# Changing a nanobody against a Streptosporangium recombinase family protein

The starting design is a nanobody modelled against a Streptosporangium recombinase family protein, possibly a single domain of it.

Target: MTSPSELLDTSPTRAIGYMCIAADTDPVEIAQLREGISAYAAGKGLHLLDVLIDTSGAGTSAFAELIEALREQDASVVIVPAITHLARFPGLQQALIGLLKDARALVMEIVPQVIPLQHDGGQL

Starting nanobody: QVQLVESGGGLVQPGGRLRLSCAASGFTSSIFAVQWYRQSPGTERELVAAIILSIGVADYGDSVKGRFTISRDNAKTTVYLEMNSLKPEDTATYYCSASARRRDYWGRGTQVTVSS

Here is the predicted structure of the unmutated complex.
Amino acid sequence: MTSPSELLDTSPTRAIGYMCIAADTDPVEIAQLREGISAYAAGKGLHLLDVLIDTSGAGTSAFAELIEALREQDASVVIVPAITHLARFPGLQQALIGLLKDARALVMEIVPQVIPLQHDGGQL
Amino acid sequence: QVQLVESGGGLVQPGGRLRLSCAASGFTSSIFAVQWYRQSPGTERELVAAIILSIGVADYGDSVKGRFTISRDNAKTTVYLEMNSLKPEDTATYYCSASARRRDYWGRGTQVTVSS
């Protein structure tokens, strides 16, 4: 429950990074993605607590762990490199955003996906 | 022992329909999502449908949207793929996959053949 002091709290909003990568991803690329999340959080004035990395290939395998981490660490923002890191299909992406919203967390994308009119080259 | 067992494949004529089942057993952690993939010889596996088990929300690849429906039973131990208006290009081995605890589990596959 929110107290009067929490309503006046000026501490940075607490965030967790989340990314899905293939298990054989180059360590340099992993480091670049982590740095991107960190730089984004800093630029938005967010307190980045952790970055969860899903290497399962499905993009949804660690979602329950993300929900738990948000609650345990009192975080209300999830930073992803792009929405495709949550799920491959748009309908699932929206469903997962809804589940995060139910857990009182907002998804912020470093590279927001532009919805093409007809020819989408990506399915992730 | 974790198992995913597909069933319901077979030979059908174009325009026909089939219902595939994926029965899950032996899981020690919650299954978050189930996917159906298909693969023809010499091609990469194609994700055709997925469902988030807790909320029942599903989505589909463009090649099957409007013709295939993924669903779950009330106990969430079996996931179905209802395939309607089948075409020869739907011919493939169909696999179910379950996402749980940062790992995908796979079934052995069931063959679907659509031929006149």

Numbering is sequential along each chain, with no antibody scheme. In CDR1, Phe32 rests on target Thr60, Phe63 and Leu96. CDR2 and framework Leu47 cover a largely hydrophobic target patch from Arg88 to Leu99, while CDR3 lies along target Ser61 and Glu65.

All structures and outcomes here come from computer predictions assessed at the interface, not from measurements. Each round changes the reference, meaning the best design so far.

## Round 1: F32N and A33W

Phe32 sits against target Thr60, Phe63 and Leu96, and Ala33 grazes target Thr60. The variant's affinity is estimated to be far lower than the reference's. No reliable binding arrangement emerges. Losing the aromatic ring, adding bulk beside it, or both could be responsible.

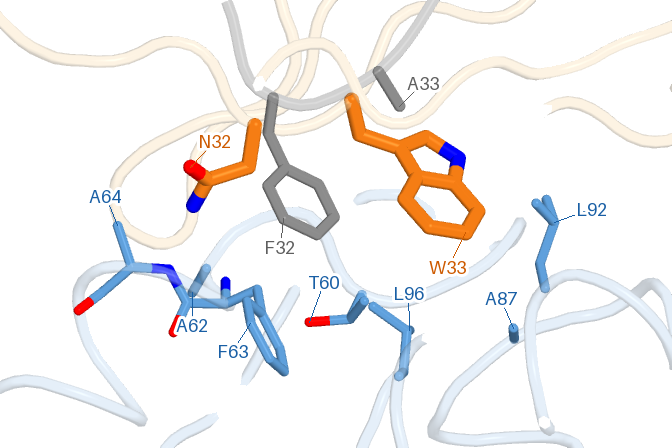
F32N and A33W near target Thr60, Phe63 and Leu96, with old side chains gray, new ones orange and target residues blue. The close-ups each come from a single predicted structure, whose polar contacts are dashed; the text goes by what most predictions agree on, which may be fewer bonds.

## Round 2: A50F

Ala50 in CDR2 lightly touches target Phe89 and Leu92. Predicted binding after A50F: greatly reduced. The nanobody has no convincing placement. The neighbors are hydrophobic, but there is probably too little room for a phenyl ring.

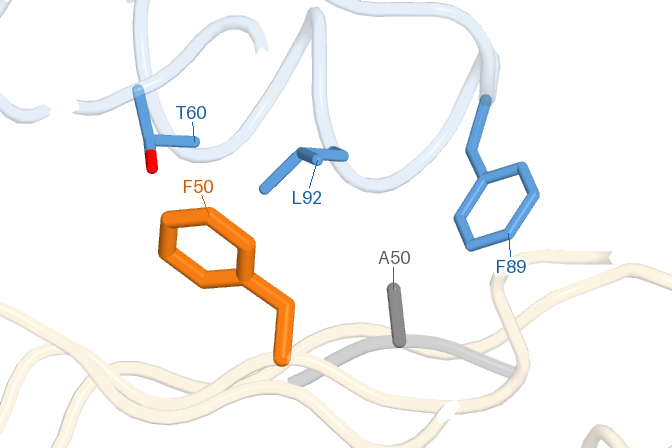
A50F beside target Phe89 and Leu92.

## Round 3: D59E, R101W and D104S

Asp59 in CDR2 contacts target Phe89, Gly91 and Leu92, hydrogen bonding to the Gly91 backbone. In CDR3, Arg101 skims target Ser61 and Glu65, and Asp104 skims target Ser56 and Ser61. The modelled variant probably binds far worse. Its position is uncertain. Glutamate may overreach the Gly91 bond, though the other changes could also be responsible.

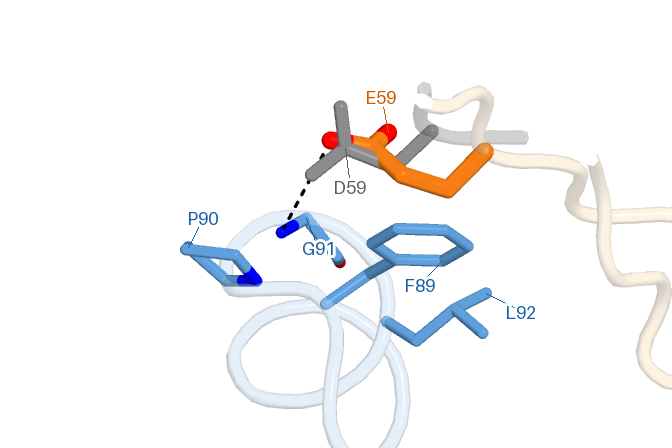
D59E near target Phe89, Gly91 and Leu92.

## Round 4: D59T

This time only Asp59, the partner of target Gly91, changes. If I had to sum up the prediction, it'd be "far worse". No dependable complex forms in the model. Target Gly91 lies near the start of a helix, where exposed backbone NH groups often favor a carboxylate, and neutral, branched threonine is probably a poor substitute.

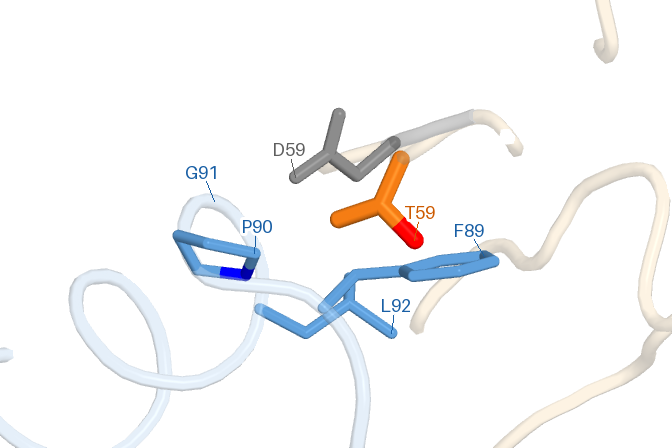
D59T laid onto the earlier design's pose, near target Phe89, Gly91 and Leu92.

## Round 5: R102G

Arg102 in CDR3 leans on target Glu65 and makes a backbone-to-backbone hydrogen bond with target Ser61. The R102G variant's affinity is estimated to be higher, so it becomes the reference. Gly102 keeps the backbone bond, and nanobody Asp104 gains a hydrogen bond to target Ser56. Glycine's small size and flexibility may let CDR3 settle more comfortably.

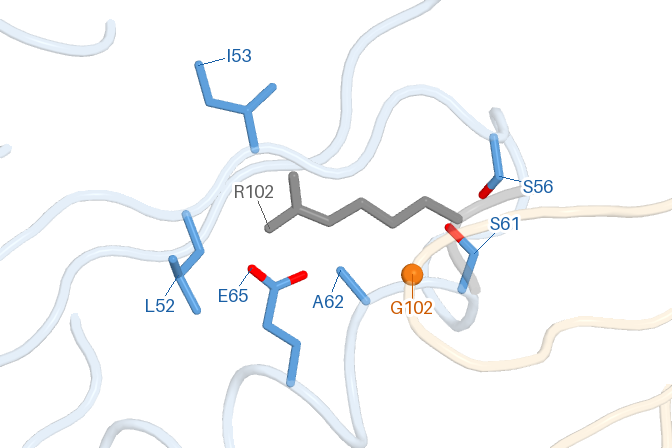
R102G near target Ser56, Ser61 and Glu65.

## Round 6: D59N and G102I

Asp59 bonds to the target's Gly91 backbone, and Gly102 to its Ser61 backbone. Computed binding after these changes: sharply reduced. The model cannot place the nanobody confidently. Asparagine keeps aspartate's shape without its charge, while isoleucine may crowd CDR3, and either could matter.

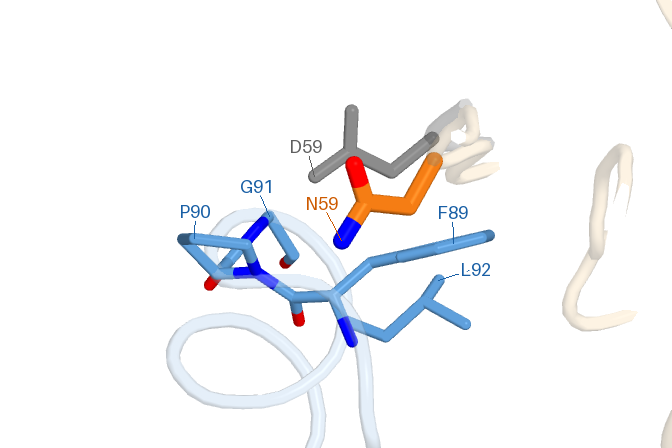
D59N laid onto the earlier design's pose, beside target Phe89 and Gly91.

## Round 7: A100S

Ala100 in CDR3 only brushes target Ser61. The A100S variant is predicted to bind about equally, so the reference stays. Ser100 makes no consistent target contact, suggesting that its hydroxyl finds no partner.

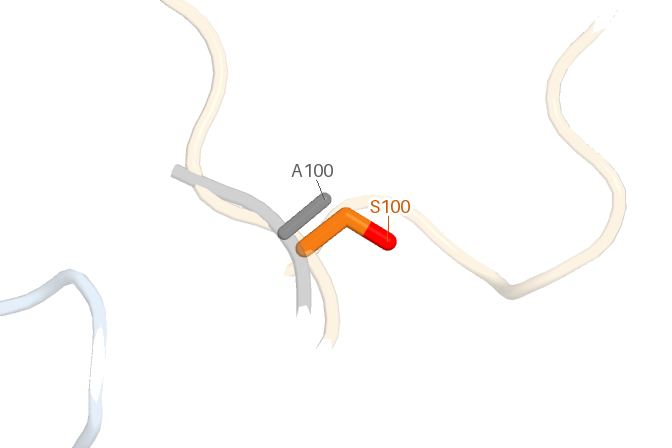
A100S, with no target residue close enough to draw.

## Round 8: F32Y

Phe32 now rests on target Thr60, Phe63, Leu96 and Leu99. In a word, the prediction for F32Y is "worse". Tyr32 hydrogen bonds to the backbone of target Thr60, Ser61 and Phe63 and contacts target Phe63 and Ala64, but leaves both leucines. The new bonds apparently don't repay the lost hydrophobic packing.

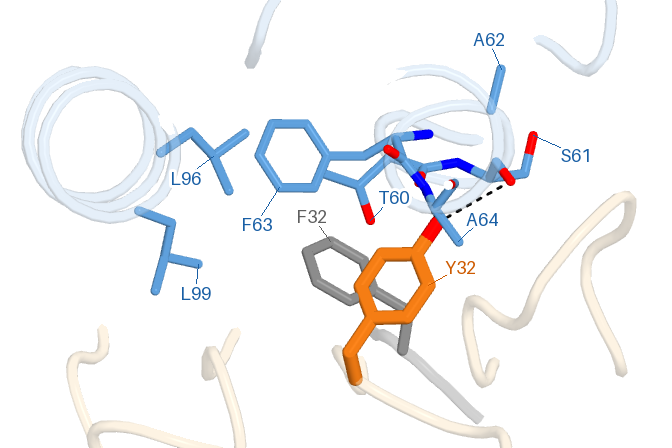
F32Y among target Thr60, Ser61, Phe63, Ala64, Leu96 and Leu99.

## Round 9: A100D

Ala100, with its faint touch on target Ser61, becomes aspartate. Affinity is estimated to be close to that of the reference, which stays. Asp100 remains peripheral. Nanobody Tyr37 gains a bond to the target's Ser56 backbone and Leu47 reaches target Ala58, while Asp104 loses its bond to target Ser56. These shifts may cancel out.

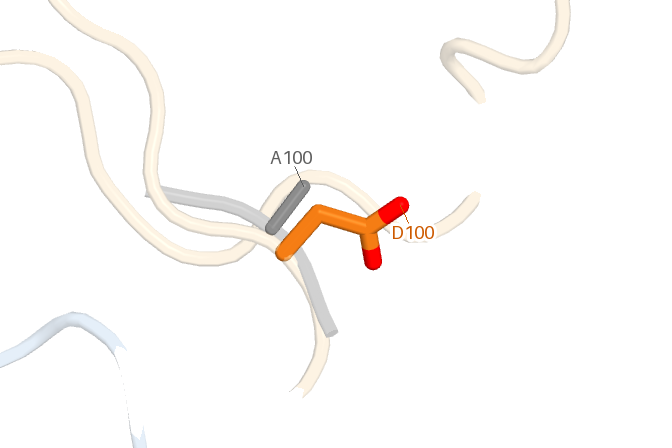
A100D, with no target residue near enough to show.

## Round 10: I55F and D59P

Ile55 in CDR2 meets target Leu99, and Asp59 bonds to target Gly91. Predicted binding after this pair: much reduced. No trustworthy arrangement appears. Proline cannot supply aspartate's side-chain bond, which is a plausible cause, but Phe55 is not tested separately.

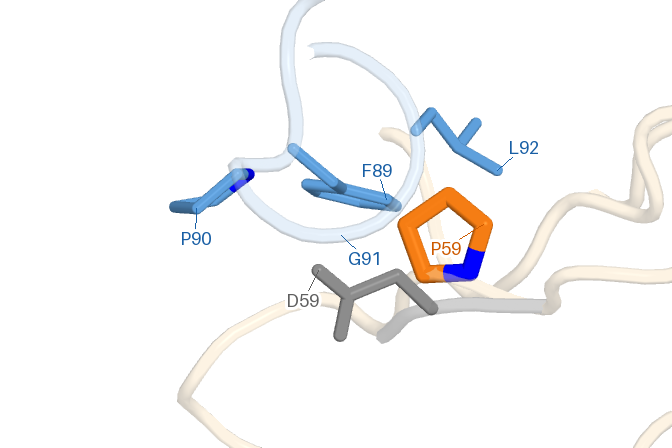
D59P laid onto the earlier design's pose, near target Phe89, Gly91 and Leu92.

## Round 11: V34M, S99G and A100V

Val34 in CDR1 has no lasting target contact. Ser99 in CDR3 bonds to target Thr60 and lies against target Ser61, which Ala100 grazes. The modelled variant probably binds better, and all three changes carry forward.

Met34 stays off the target, and Gly99 and Val100 merely skim target Ser61. However, nanobody Arg101 gains a backbone bond with target Ser61 and contact with target Glu65, while Asp104 loses its bond to target Ser56. The benefit may come from reshaping CDR3, though no single change can be credited.

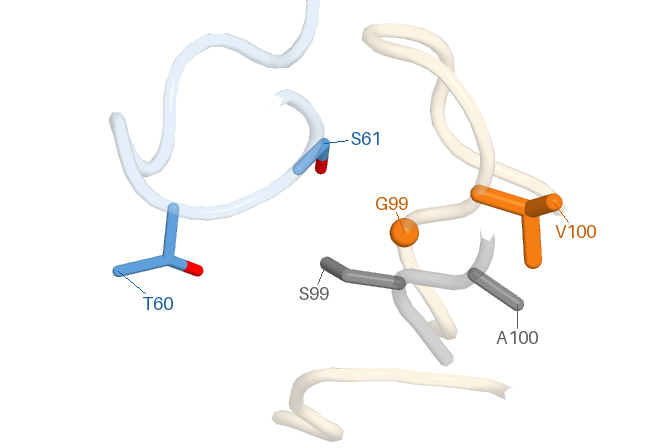
S99G and A100V near target Thr60 and Ser61.

## Round 12: F32W and R103L

Phe32 contacts target Thr60, Phe63, Leu96 and Leu99, while Arg103 in CDR3 brushes target Thr55 and Ser61. My one-word summary of this prediction is "worse". Trp32 loses target Leu96, and Leu103 makes no regular contact. The larger ring may fit less well, although R103L could contribute.

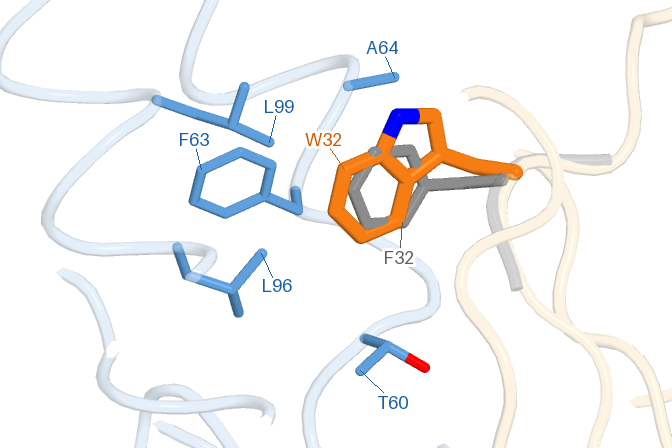
F32W near target Phe63, Leu96 and Leu99.

## Round 13: D59L and D104S

Asp59 contacts target Phe89 and bonds to target Gly91. Asp104 now lies against target Ser56 and bonds to target Ser61. Affinity is estimated to be far below the reference's. The nanobody's placement becomes unreliable. Leucine's side chain cannot hydrogen bond, and serine may fall short of target Ser61, so both sites could suffer.

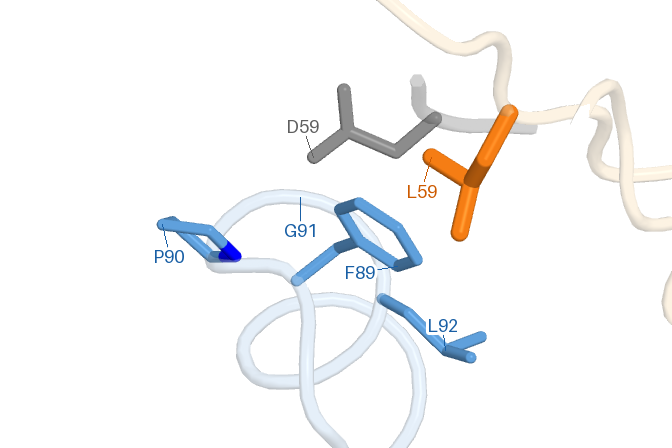
D59L beside target Phe89, Gly91 and Leu92.

## Round 14: G102V

Gly102 now hydrogen bonds through its backbone to target Thr55 and Ser61. Modelled binding after G102V: reduced. Val102 loses those bonds and only skims target Ile53, Thr55 and Ser56, while nanobody Arg101 leaves target Glu65. A branched side chain probably keeps the loop from approaching closely.

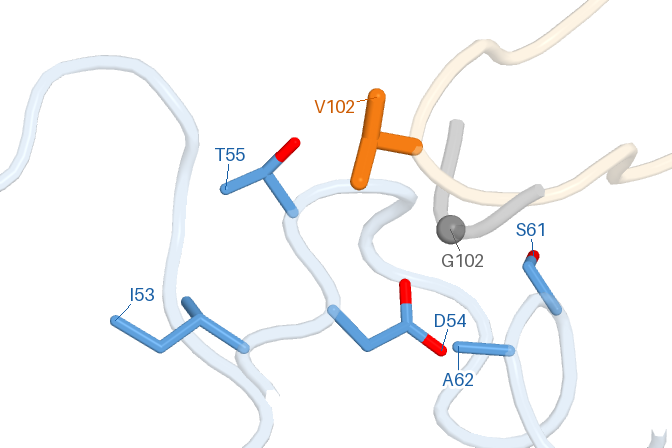
G102V near target Ile53, Thr55 and Ser61.

## Round 15: A50P, G99P and R101K

Ala50 rests on target Phe89, and Gly99 grazes target Ser61. Arg101 has a backbone bond with target Ser61 and a salt bridge with target Glu65. The variant is expected to bind far worse.

Pro50 contacts target Phe89 and Leu92, and Pro99 meets target Ser61, but Lys101 has no stable contact. Nanobody Gly102 loses its bond with target Ser61, Asp104 leaves target Ser56, and Leu47 leaves target Arg88. Rigid prolines may distort the fit, though the three effects can't be separated.

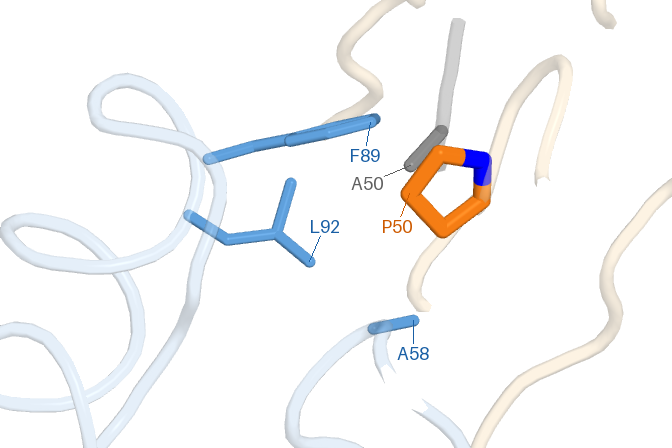
A50P near target Ala58, Phe89 and Leu92.

## Round 16: Q35R and R101Q

Gln35 in CDR1 touches target Ala58, while Arg101 engages target Ser61 and Glu65. In a word, the computed result is "better", and this becomes the reference.

Arg35 keeps the target Ala58 contact and hydrogen bonds to target Thr60, Ser61 and the Gly59 backbone. Gln101 gives up the salt bridge but retains the other contacts. Arginine's reach and hydrogen-bond donors plausibly suit this polar loop, although neither change is tested alone.

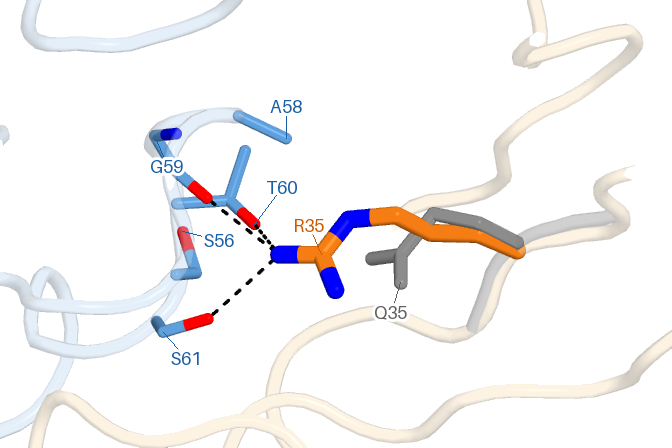
Q35R beside target Ala58, Gly59, Thr60 and Ser61.

## Round 17: R35Q, Q101R and G102R

Arg35 bonds to target Gly59, Thr60 and Ser61. Gln101 touches target Glu65 and, like Gly102, bonds to the target's Ser61 backbone. Gly102 also bonds to target Thr55. The variant's affinity is estimated to be far lower than the reference's.

Gln35 keeps target Ala58 and Thr60, and Arg101 keeps only its backbone bond. Arg102 retains the target Ser61 bond, contacts target Ala62 and forms a salt bridge with target Glu65, but loses target Thr55. Nanobody Asp104 loses its bond to target Ser61. The salt bridge apparently cannot offset the thinner hydrogen-bond network.

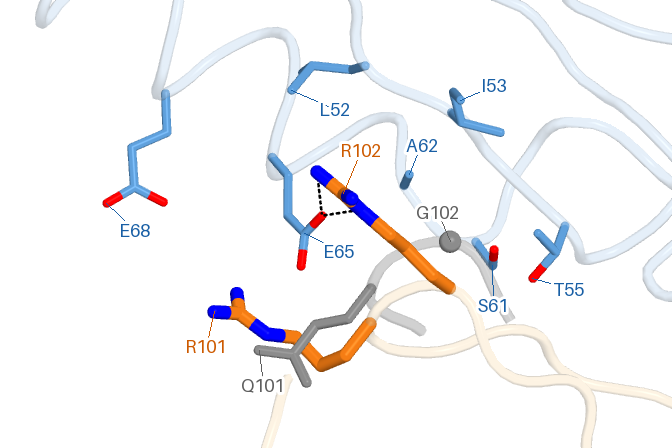
G102R and Q101R near target Thr55, Ser61, Ala62 and Glu65.

## What this target wants from a binder

The best design comes from round 16 and carries V34M, Q35R, S99G, A100V, R101Q and R102G. It is predicted to bind far better than the start, with a confidently modelled interface.

Final nanobody: QVQLVESGGGLVQPGGRLRLSCAASGFTSSIFAMRWYRQSPGTERELVAAIILSIGVADYGDSVKGRFTISRDNAKTTVYLEMNSLKPEDTATYYCSAGVQGRDYWGRGTQVTVSS

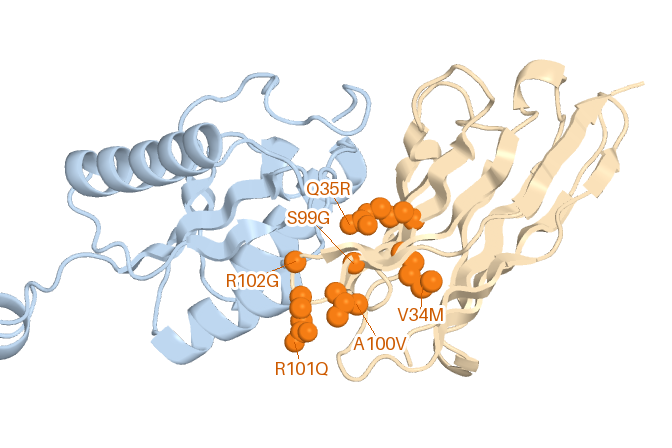
The final complex, with the target pale blue, the nanobody pale orange and side chains that differ from the start as orange spheres.

On the hydrophobic patch, the predictions favor phenylalanine at nanobody position 32, against target Phe63, Leu96 and Leu99, and a small alanine at 50, beside target Phe89. Nanobody Leu47, Ile52, Ile55 and Val57 supply further nonpolar packing, though none is tested alone. Aspartate is favored at 59, bonding to target Gly91. Every variant replacing it fares far worse, although only D59T isolates the position.

Along the target loop from Thr55 to Ser61, the predictions favor hydrogen bonds from nanobody Arg35, Asp104 and the backbone at 101 and 102, with glycine preferred at 102. Position 100 appears tolerant, and a salt bridge to target Glu65 appears optional. The models argue against larger rings at 32, bulk at 50 or 102, and giving up Asp59.